The target is a transcriptional regulator from Planctomycetota, possibly just one domain of it: MLDLDLAVLDGHPEWRQVLLAYNDDIDSVILTDPETADFVARGFRPRIREVDNVPADQMTRVHGKLIAHGLLQVEITGRTGGMLYQLTAIGRRACLRLAGAVEEESLELASA

The starting antibody Fv: VH: EVQLQQSGPELVKPGASVKVSCKASGYTSSNFIMYWVKQNHGESLEWIAYIRKWYGQTFYNQKFQGKATVTLDKSSSTAFMHLNSLTSEDSAVYYCARQQKRTLFWGQGTLVTVSA VL: QAVVTQESALTTSPGETVTLTCRSSTGAITAYTNTNWVQEKPDHLFSGLIGVKNTRNPGVPARFSGSLTGDKAVLTITGAQTEDEAIYFCALLINKQLVFGGGTKLTVL

Modelled complex:
């Protein structure tokens, strides 16, 4: 059922690249700022601004699209006005499918 | 693994500027933090600045504000540190260090000697 | 300003297990602290050993491991070898600043 919403990604390689970047390693979310430490423990990180093969002038629009489709979520950190981002549960499942293990499952429709 | 190759030693006069390069090769990640570190005569280590690639963030040690400027080239394979208005107190070994995939890799160091 | 504290020197023997500690003046070191253990060998040769979440650098021998004990980061060398004689630095990214400890000189006799 959840997999049907992922068809929106098929025509948007730039959306897929940004989404996958937010699934990448926690070393990118280890913040040095006590103001954000609680958010980091919950999996939030600063907005990713540079992703390979995605033009910089598209990054704001892509973030907006990922948020609008429920794949990415944002929180505001209060005084600093900074925004922190995290994959939603749906976004994480989308990333698992994009990583190739999901393609194996699609090819094995008759087996499961 | 990633390897970092720094530019060669610099011998310069007081008041001059130097630009140290640090080229990454091998198994590089699209995300990284590039640090610049000074090793003083007493062998202590002091951070100068760092760039967080994905976040477009650059942070400077207040002690080096106005002294150092750090950048990445367009491909992000080479990092640069520019030191201006050099004095004898800037004579040191300077390192780049790249953090990717949770681990840290070091360049071989660049000796900068400021001598009248 | 944060101060990172390490033992100044430790002596061990080949085959022994030795532990090095790293403490921050600003609070506990946690799994969310960007922590790195770095080895300096003669002629200013620096190598990363253990990174964030105690991840071992590629090519680093399995005898090197990192852990968190109480409020400190700990580097353990299980079965020290003579080639492990070096200076070991702890580096923490705290409040947007990269802070190095003073280094631990490990002697293996």
């Amino acid at each position: 059922m959840l997999d049907l919403d992922l068809a929106v990604l098929d025509g948007h390689p730039e959306w897929r690249q940004v989404l996958l970047a937010y699934n990448d390693d926690i070393d990118s979310v280890i913040l040095t700022d006590p103001e954000t430490a609680d958010f980091v423990a919950r999996g939030f990180r600063p907005r990713i601004r540079e992703v390979d093969n995605v033009p910089a002038d598209q990054m704001t629009r892509v973030h907006g699209k990922l948020i609008a489709h429920g794949l990415l979520q944002v929180e505001i950190t209060g005084r600093t006005g900074g925004m922190l981002y995290q994959l939603t549960a749906i976004g994480r499942r989308a990333c698992l499918r994009l990583a190739g293990a999901v393609e194996e499952e699609s090819l094995e429709l008759a087996s499961a | 693994e990633v390897q970092l190759q720094q530019s060669g030693p610099e011998l310069v006069k007081p008041g001059a500027s130097v630009k140290v390069s640090c080229k990454a090769s091998g198994y590089t990640s699209s995300n990284f933090i590039m640090y610049w570190v000074k090793q003083n005569h007493g062998e202590s280590l002091e951070w100068i600045a760092y760039i967080r690639k994905w976040y477009g963030q650059t942070f400077y040690n207040q002690k080096f504000q106005g002294k150092a400027t750090v950048t990445l080239d367009k491909s992000s394979s080479t990092a640069f540190m520019h030191l201006n208005s050099l004095t004898s107190e800037d004579s040191a070994v300077y390192y780049c260090a790249r953090q990717q995939k949770r681990t840290l890799f070091w360049g071989q160091g660049t000796l900068v000697t400021v001598s009248a | 300003q944060a101060v990172v504290t390490q033992e100044s020197a430790l002596t061990t023997s080949p085959g022994e297990t030795v532990t090095l500690t790293c403490r921050s003046s600003t609070g506990a070191i946690t799994a969310y602290t960007n922590t790195n253990w770095v080895q300096e060998k003669p002629d200013h040769l620096f190598s990363g050993l253990i990174g964030v979440k105690n991840t071992r650098n590629p090519g680093v021998p399995a005898r090197f491991s990192g852990s968190l004990t109480g409020d400190k980061a700990v580097l353990t060398i299980t079965g020290a070898q003579t080639e492990d004689e070096a200076i070991y630095f702890c580096a923490l990214l705290i409040n947007k600043q990269l802070v190095f400890g003073g280094g631990t000189k490990l002697t293996v006799l």

All structures and binding effects here, however plausible, were computed rather than measured.

Round 1 tried heavy-chain K53N with light-chain T33Y (numbering is sequential along each chain). The lysine had formed a salt bridge with target E50, while the threonine had no steady contact. The predicted effect on binding was strongly unfavorable. The variant could not be placed reliably on the target. Losing the charge opposite E50 was a plausible cause, though the bulky tyrosine may have contributed.

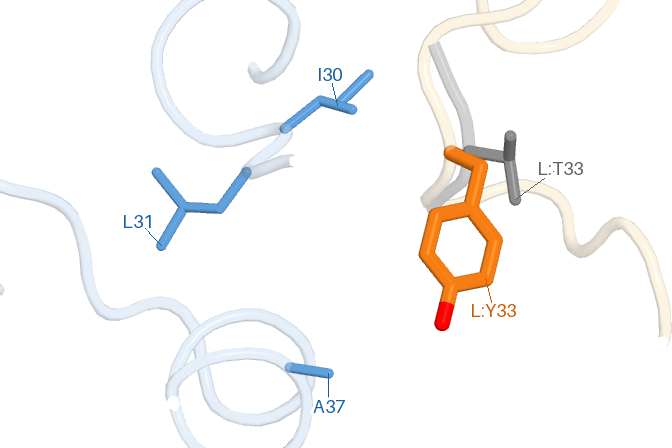
Light-chain T33Y is overlaid on the earlier pose, with the old side chain gray, the new one orange, and target I30, L31 and A37 blue. Throughout, dashed lines are the polar contacts of just the one model drawn; the description keeps to bonds found in a majority of the models.

Round 2 made heavy-chain W54R/Y55M in CDR-H2. W54 had rested against target A21, D24 and I48 and paired its backbone with R49 and E50; Y55 had covered target P46, R47 and I48. For this pair, the computed verdict was strongly unfavorable. No dependable pose emerged. Removing both aromatic rings probably cost too much packing, but neither substitution could be blamed alone.

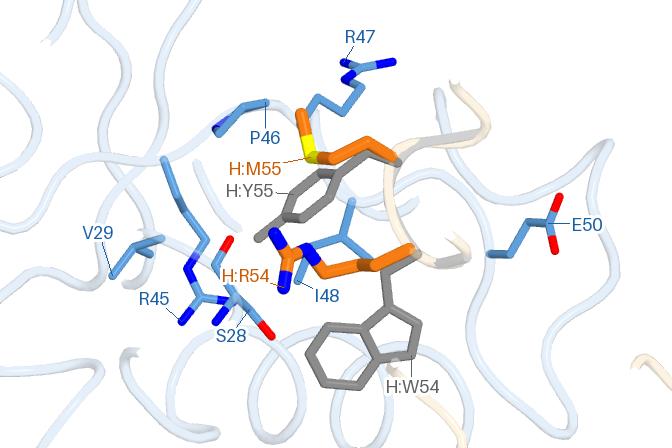
Heavy-chain W54R/Y55M is overlaid on the earlier pose near target P46, R47, I48 and E50.

Round 3 tested heavy-chain Y55Q/G56N, replacing the same tyrosine and a glycine that grazed target R49 and E50. Placed in the parent sequence, these shifted predicted binding sharply for the worse. The binding geometry was again uncertain; glutamine presumably could not supply the ring's broad, flat surface.

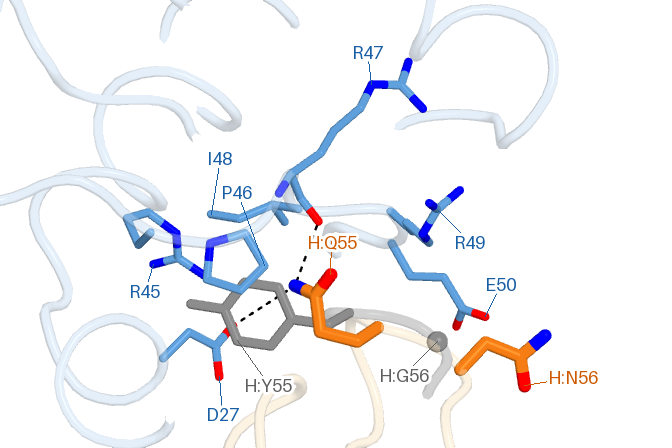
Heavy-chain Y55Q/G56N is shown with target D27 and R45 through E50.

Round 4 introduced light-chain A31E/K96G. The alanine had no steady partner, and the lysine had a salt bridge to target D33. The modelled effect on binding was favorable, and this became the parent sequence. Neither new residue held a steady contact, so the contacts did not explain the gain.

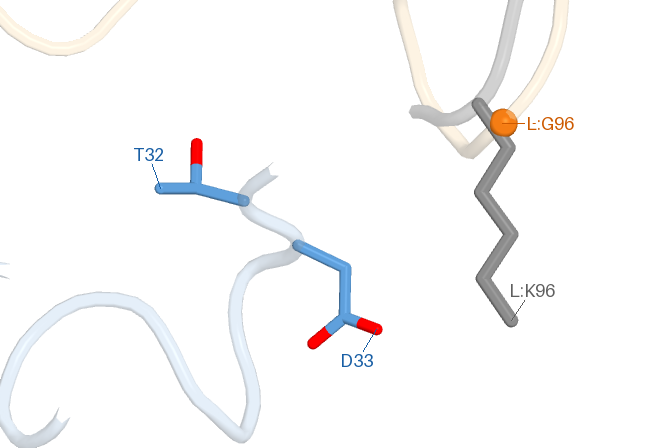
Light-chain K96G is shown with target T32 and D33.

Round 5 tried heavy-chain Y50F/G56S. The tyrosine had only brushed target L31, and the glycine target R49 and E50. The predicted verdict was favorable, and both were carried forward. In a shifted pose, F50 packed against target L31, while S56 leaned on target R49 and hydrogen-bonded to E50. Heavy-chain N31, R52 and K101 gained hydrogen bonds to target D24, V29 and S28, respectively. A ring without a hydroxyl may have suited the nonpolar leucine, but the two substitutions' contributions were not separated.

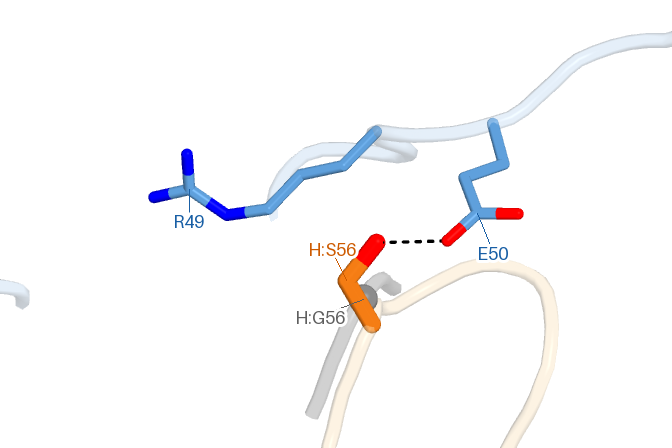
Heavy-chain G56S is shown with target R49 and E50.

Round 6 made heavy-chain S56N/Q100A, changing that serine and a glutamine that grazed target S28. In the parent sequence, the pair moved expected binding far in the unfavorable direction. N56 touched target E50 without the hydrogen bond, A100 had no steady contact, and the pose shifted, breaking hydrogen bonds to target D24 and V29. Asparagine may have fitted poorly at position 56, consistent with round 3.

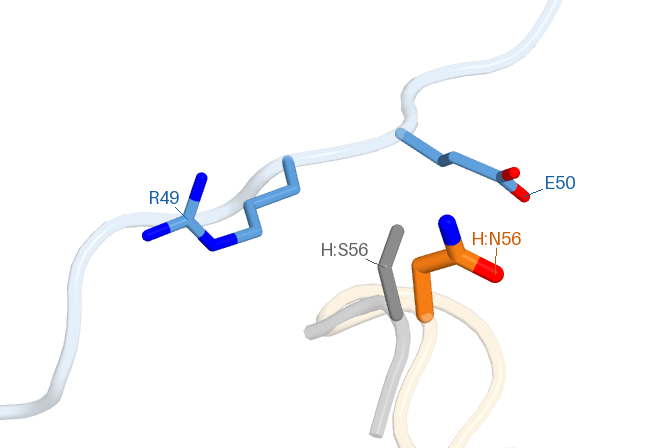
Heavy-chain S56N is shown with target R49 and E50.

Round 7 tested heavy-chain N31A/K53L. The asparagine had hydrogen-bonded to target D24, and the lysine had paired with target E50. The computed effect was strongly unfavorable. Neither replacement engaged the target, and the shifted binder lost contacts at target V29 and L31 while gaining some elsewhere. Nonpolar side chains likely left the two carboxylates without suitable partners.

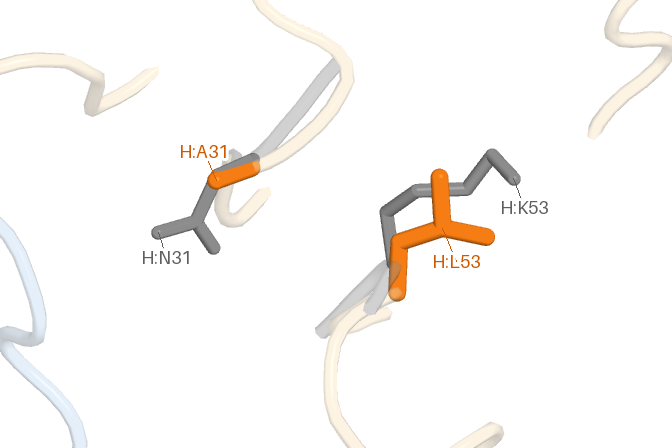
Heavy-chain N31A/K53L is shown with the old binder overlaid on the new pose and no target residue close enough to draw.

Round 8 introduced heavy-chain W54H/R102H. The tryptophan still lay against target A21, D24 and I48; the arginine had salt bridges to target D25 and D27 and a backbone hydrogen bond with S28. The modelled verdict was unfavorable. The pose moved, with H54 keeping the backbone pairing but losing target D24, and H102 making only a hydrogen bond to target D25. Mostly neutral histidine was probably a weak match for this acidic stretch.

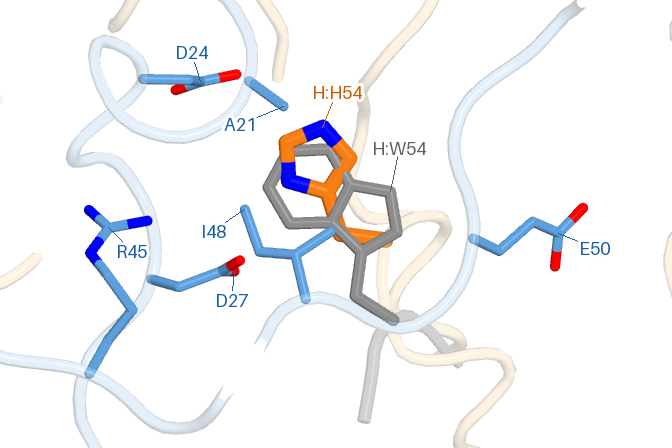
Heavy-chain W54H is shown with target A21, D24, I48 and E50.

Round 9 tried heavy-chain F59N/R102D, replacing that arginine and a phenylalanine that rested on target L31. Added to the parent sequence, they made predicted binding much worse. N59 lost the contact and the pose shifted. D102 hydrogen-bonded to the target S28 backbone but sat close to target D27, suggesting charge repulsion on top of lost hydrophobic packing.

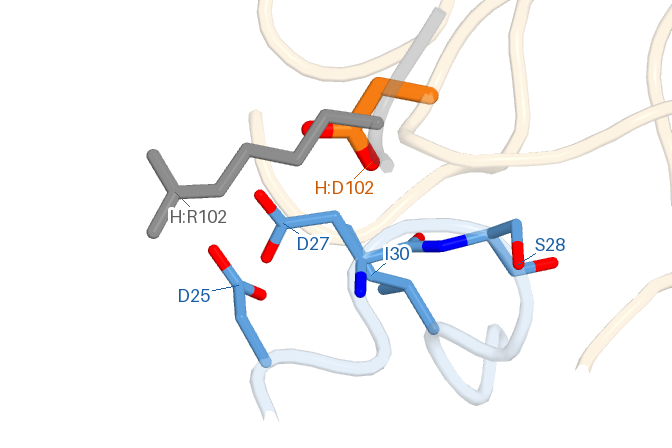
Heavy-chain R102D is shown with target D25, D27, S28 and I30.

Round 10 combined heavy-chain W54R with light-chain Y32L. The tryptophan had its original contacts around target D24 and I48, and the tyrosine lay against target A41. The predicted effect was favorable, and both entered the parent sequence. R54 kept the packing on target A21 and I48 and the backbone pairing, adding salt bridges to target D24 and D27 and a hydrogen bond to the A21 backbone. Light-chain L32 met target V29. The pose shifted, with heavy-chain S30 gaining hydrogen bonds to target D52 and heavy-chain S56 losing its bond to target E50.

Arginine plausibly offered both a long stem for packing and a charge for the aspartates. Its different fate in round 2 could reflect the loss of heavy-chain Y55 there, or the other substitutions present here.

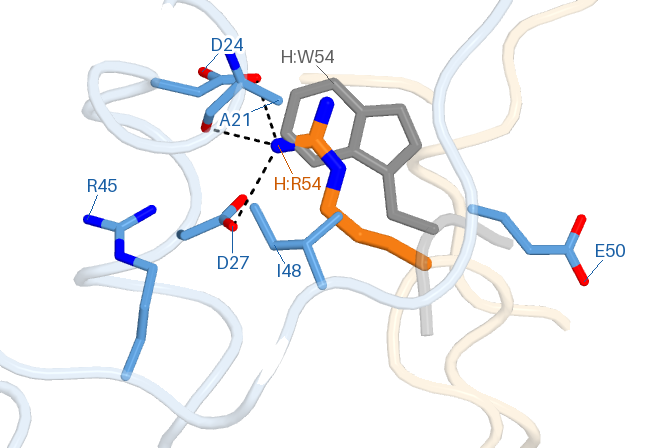
Heavy-chain W54R is shown with target A21, D24, D27 and I48.

Round 11 made heavy-chain S56G/Q100E. The serine had leaned on target R49, and the glutamine had no steady contact. Together they left computed binding about where it was, so the parent sequence stayed. G56 only grazed target R49, and E100 found no partner. Apparently the serine mattered little in this pose.

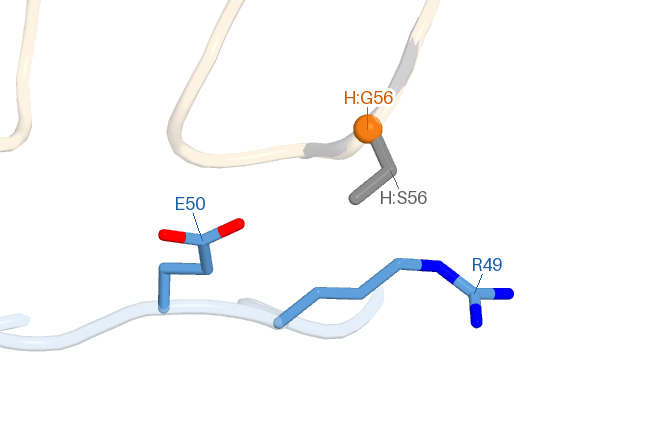
Heavy-chain S56G is shown with target R49 and E50.

Round 12 tested heavy-chain S29N/Q57F. The serine had hydrogen-bonded to target D52, while the glutamine had skimmed target L31 and P46. The predicted verdict was unfavorable. F57 packed against target P46, but N29 lost the hydrogen bond, and binder contacts with target T32, D33 and P34 disappeared. The added packing seemingly did not repay those losses.

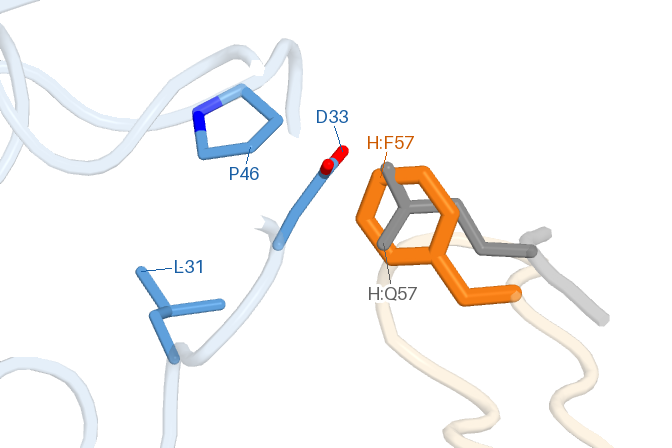
Heavy-chain Q57F is shown with target L31, D33 and P46.

Round 13 introduced heavy-chain S29R/S30K, where both serines had hydrogen-bonded to target D52. Placed in the parent sequence, these pushed modelled binding sharply downward. R29 had no steady contact, K30 merely rested against target D52, and the shifted pose lost bonds to target D27, I30 and D33. Long side chains probably did not fit where short hydroxyls had, despite their complementary charge.

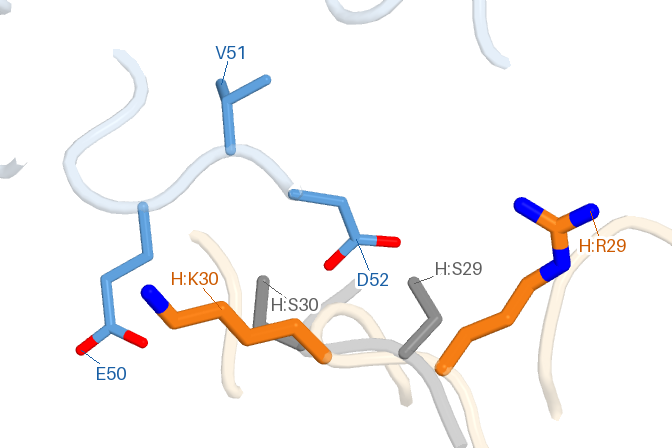
Heavy-chain S29R/S30K is shown near target E50, V51 and D52, with the old binder overlaid on the new pose.

Round 14 tried heavy-chain R52K/K101T. The arginine had hydrogen-bonded to the target I30 backbone, touched L31 and formed a salt bridge with D33; the lysine had just reached target I26. The expected effect on binding was strongly unfavorable. No trustworthy pose was obtained. Lysine at 52 kept the charge but may have been unable to bridge several partners as arginine's branched tip did.

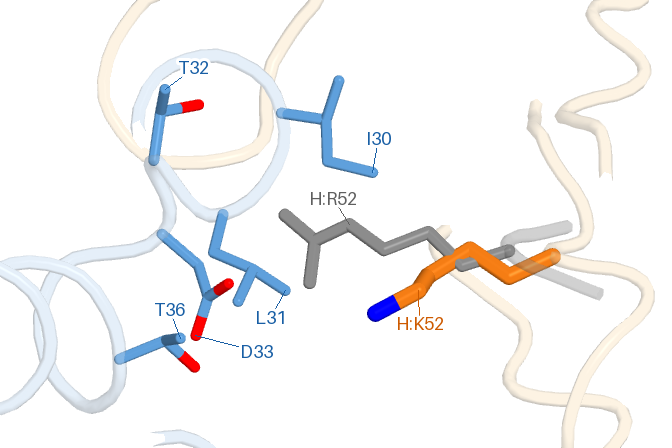
Heavy-chain R52K is overlaid on the earlier pose near target I30, L31 and D33.

Round 15 made heavy-chain N31M/Y55N. The asparagine had hydrogen-bonded to target D24 and D27; the tyrosine had bonded to target D27 and lain across L31, P46, R47 and I48. The computed verdict was strongly unfavorable. The complex could not be modelled with confidence, plausibly because polar anchoring and aromatic packing were removed together.

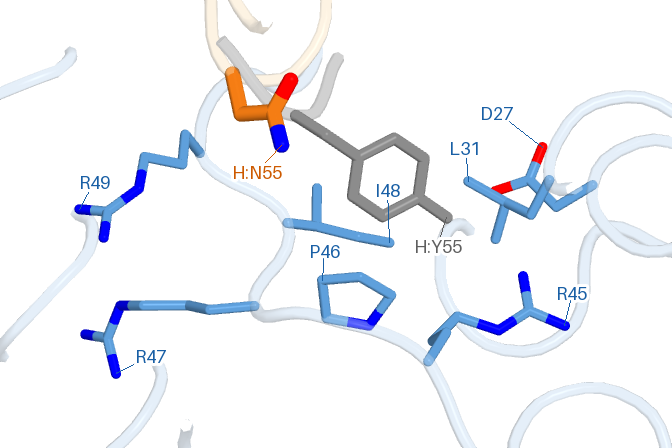
Heavy-chain Y55N is overlaid on the earlier pose near target D27, L31 and P46 through I48.

Round 16 paired heavy-chain S56P with light-chain L93V. The serine had contacted target R49, and the leucine target I30. In the parent sequence, they shifted predicted binding far for the worse. The pose moved, putting P56 against target E50 and V93 against target V29, with salt bridges gained at target D25 but hydrogen bonds lost at D27 and D52. Proline may have distorted CDR-H2, or valine may have been too short to reach I30.

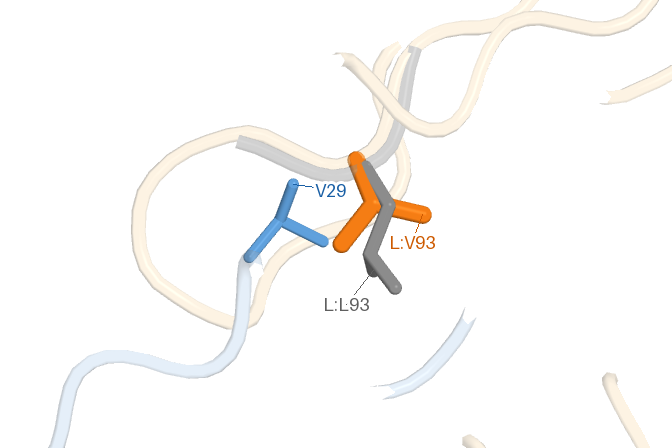
Light-chain L93V is shown near target V29, with the old binder overlaid on the new pose.

The best design overall came from round 10 and carried heavy-chain Y50F/W54R/G56S and light-chain A31E/Y32L/K96G. It was predicted to bind far better than the start, with moderate confidence in its interface.

Its sequence: VH: EVQLQQSGPELVKPGASVKVSCKASGYTSSNFIMYWVKQNHGESLEWIAFIRKRYSQTFYNQKFQGKATVTLDKSSSTAFMHLNSLTSEDSAVYYCARQQKRTLFWGQGTLVTVSA VL: QAVVTQESALTTSPGETVTLTCRSSTGAITELTNTNWVQEKPDHLFSGLIGVKNTRNPGVPARFSGSLTGDKAVLTITGAQTEDEAIYFCALLINGQLVFGGGTKLTVL

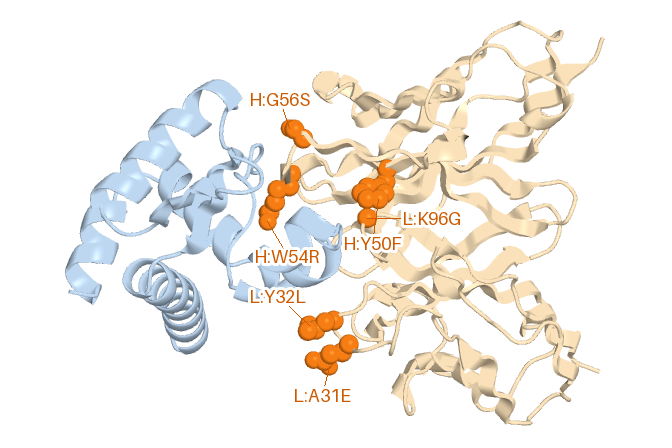
The final complex is shown with the target pale blue, the binder pale orange and side chains that differ from the start as orange spheres.

Because substitutions came in pairs, the preferences at single positions remain inferences. The predictions favored an interface centered on a basic, partly aromatic CDR-H2: heavy-chain R52 facing target D33, K53 facing target E50, R54 reaching target D24 and D27, and Y55 covering target L31 and P46 through I48. In CDR-H1, they favored short hydrogen-bonding side chains, with heavy-chain S29 and S30 at target D52 and N31 at target D24 and D27. Light-chain L32, V52 and L93 supplied aliphatic packing around target I26, V29 and I30, while light-chain N95 and G96 made backbone bonds to target T32.

The predictions tolerated glycine or serine at heavy-chain 56, but disfavored variants with asparagine or proline there. They also disfavored heavy-chain variants that replaced R52, K53 or Y55, put an acid at 102, made 31 nonpolar, or placed long basic residues at 29 and 30. Positive charge appeared to suit this acidic surface only where the side chain's shape also fitted.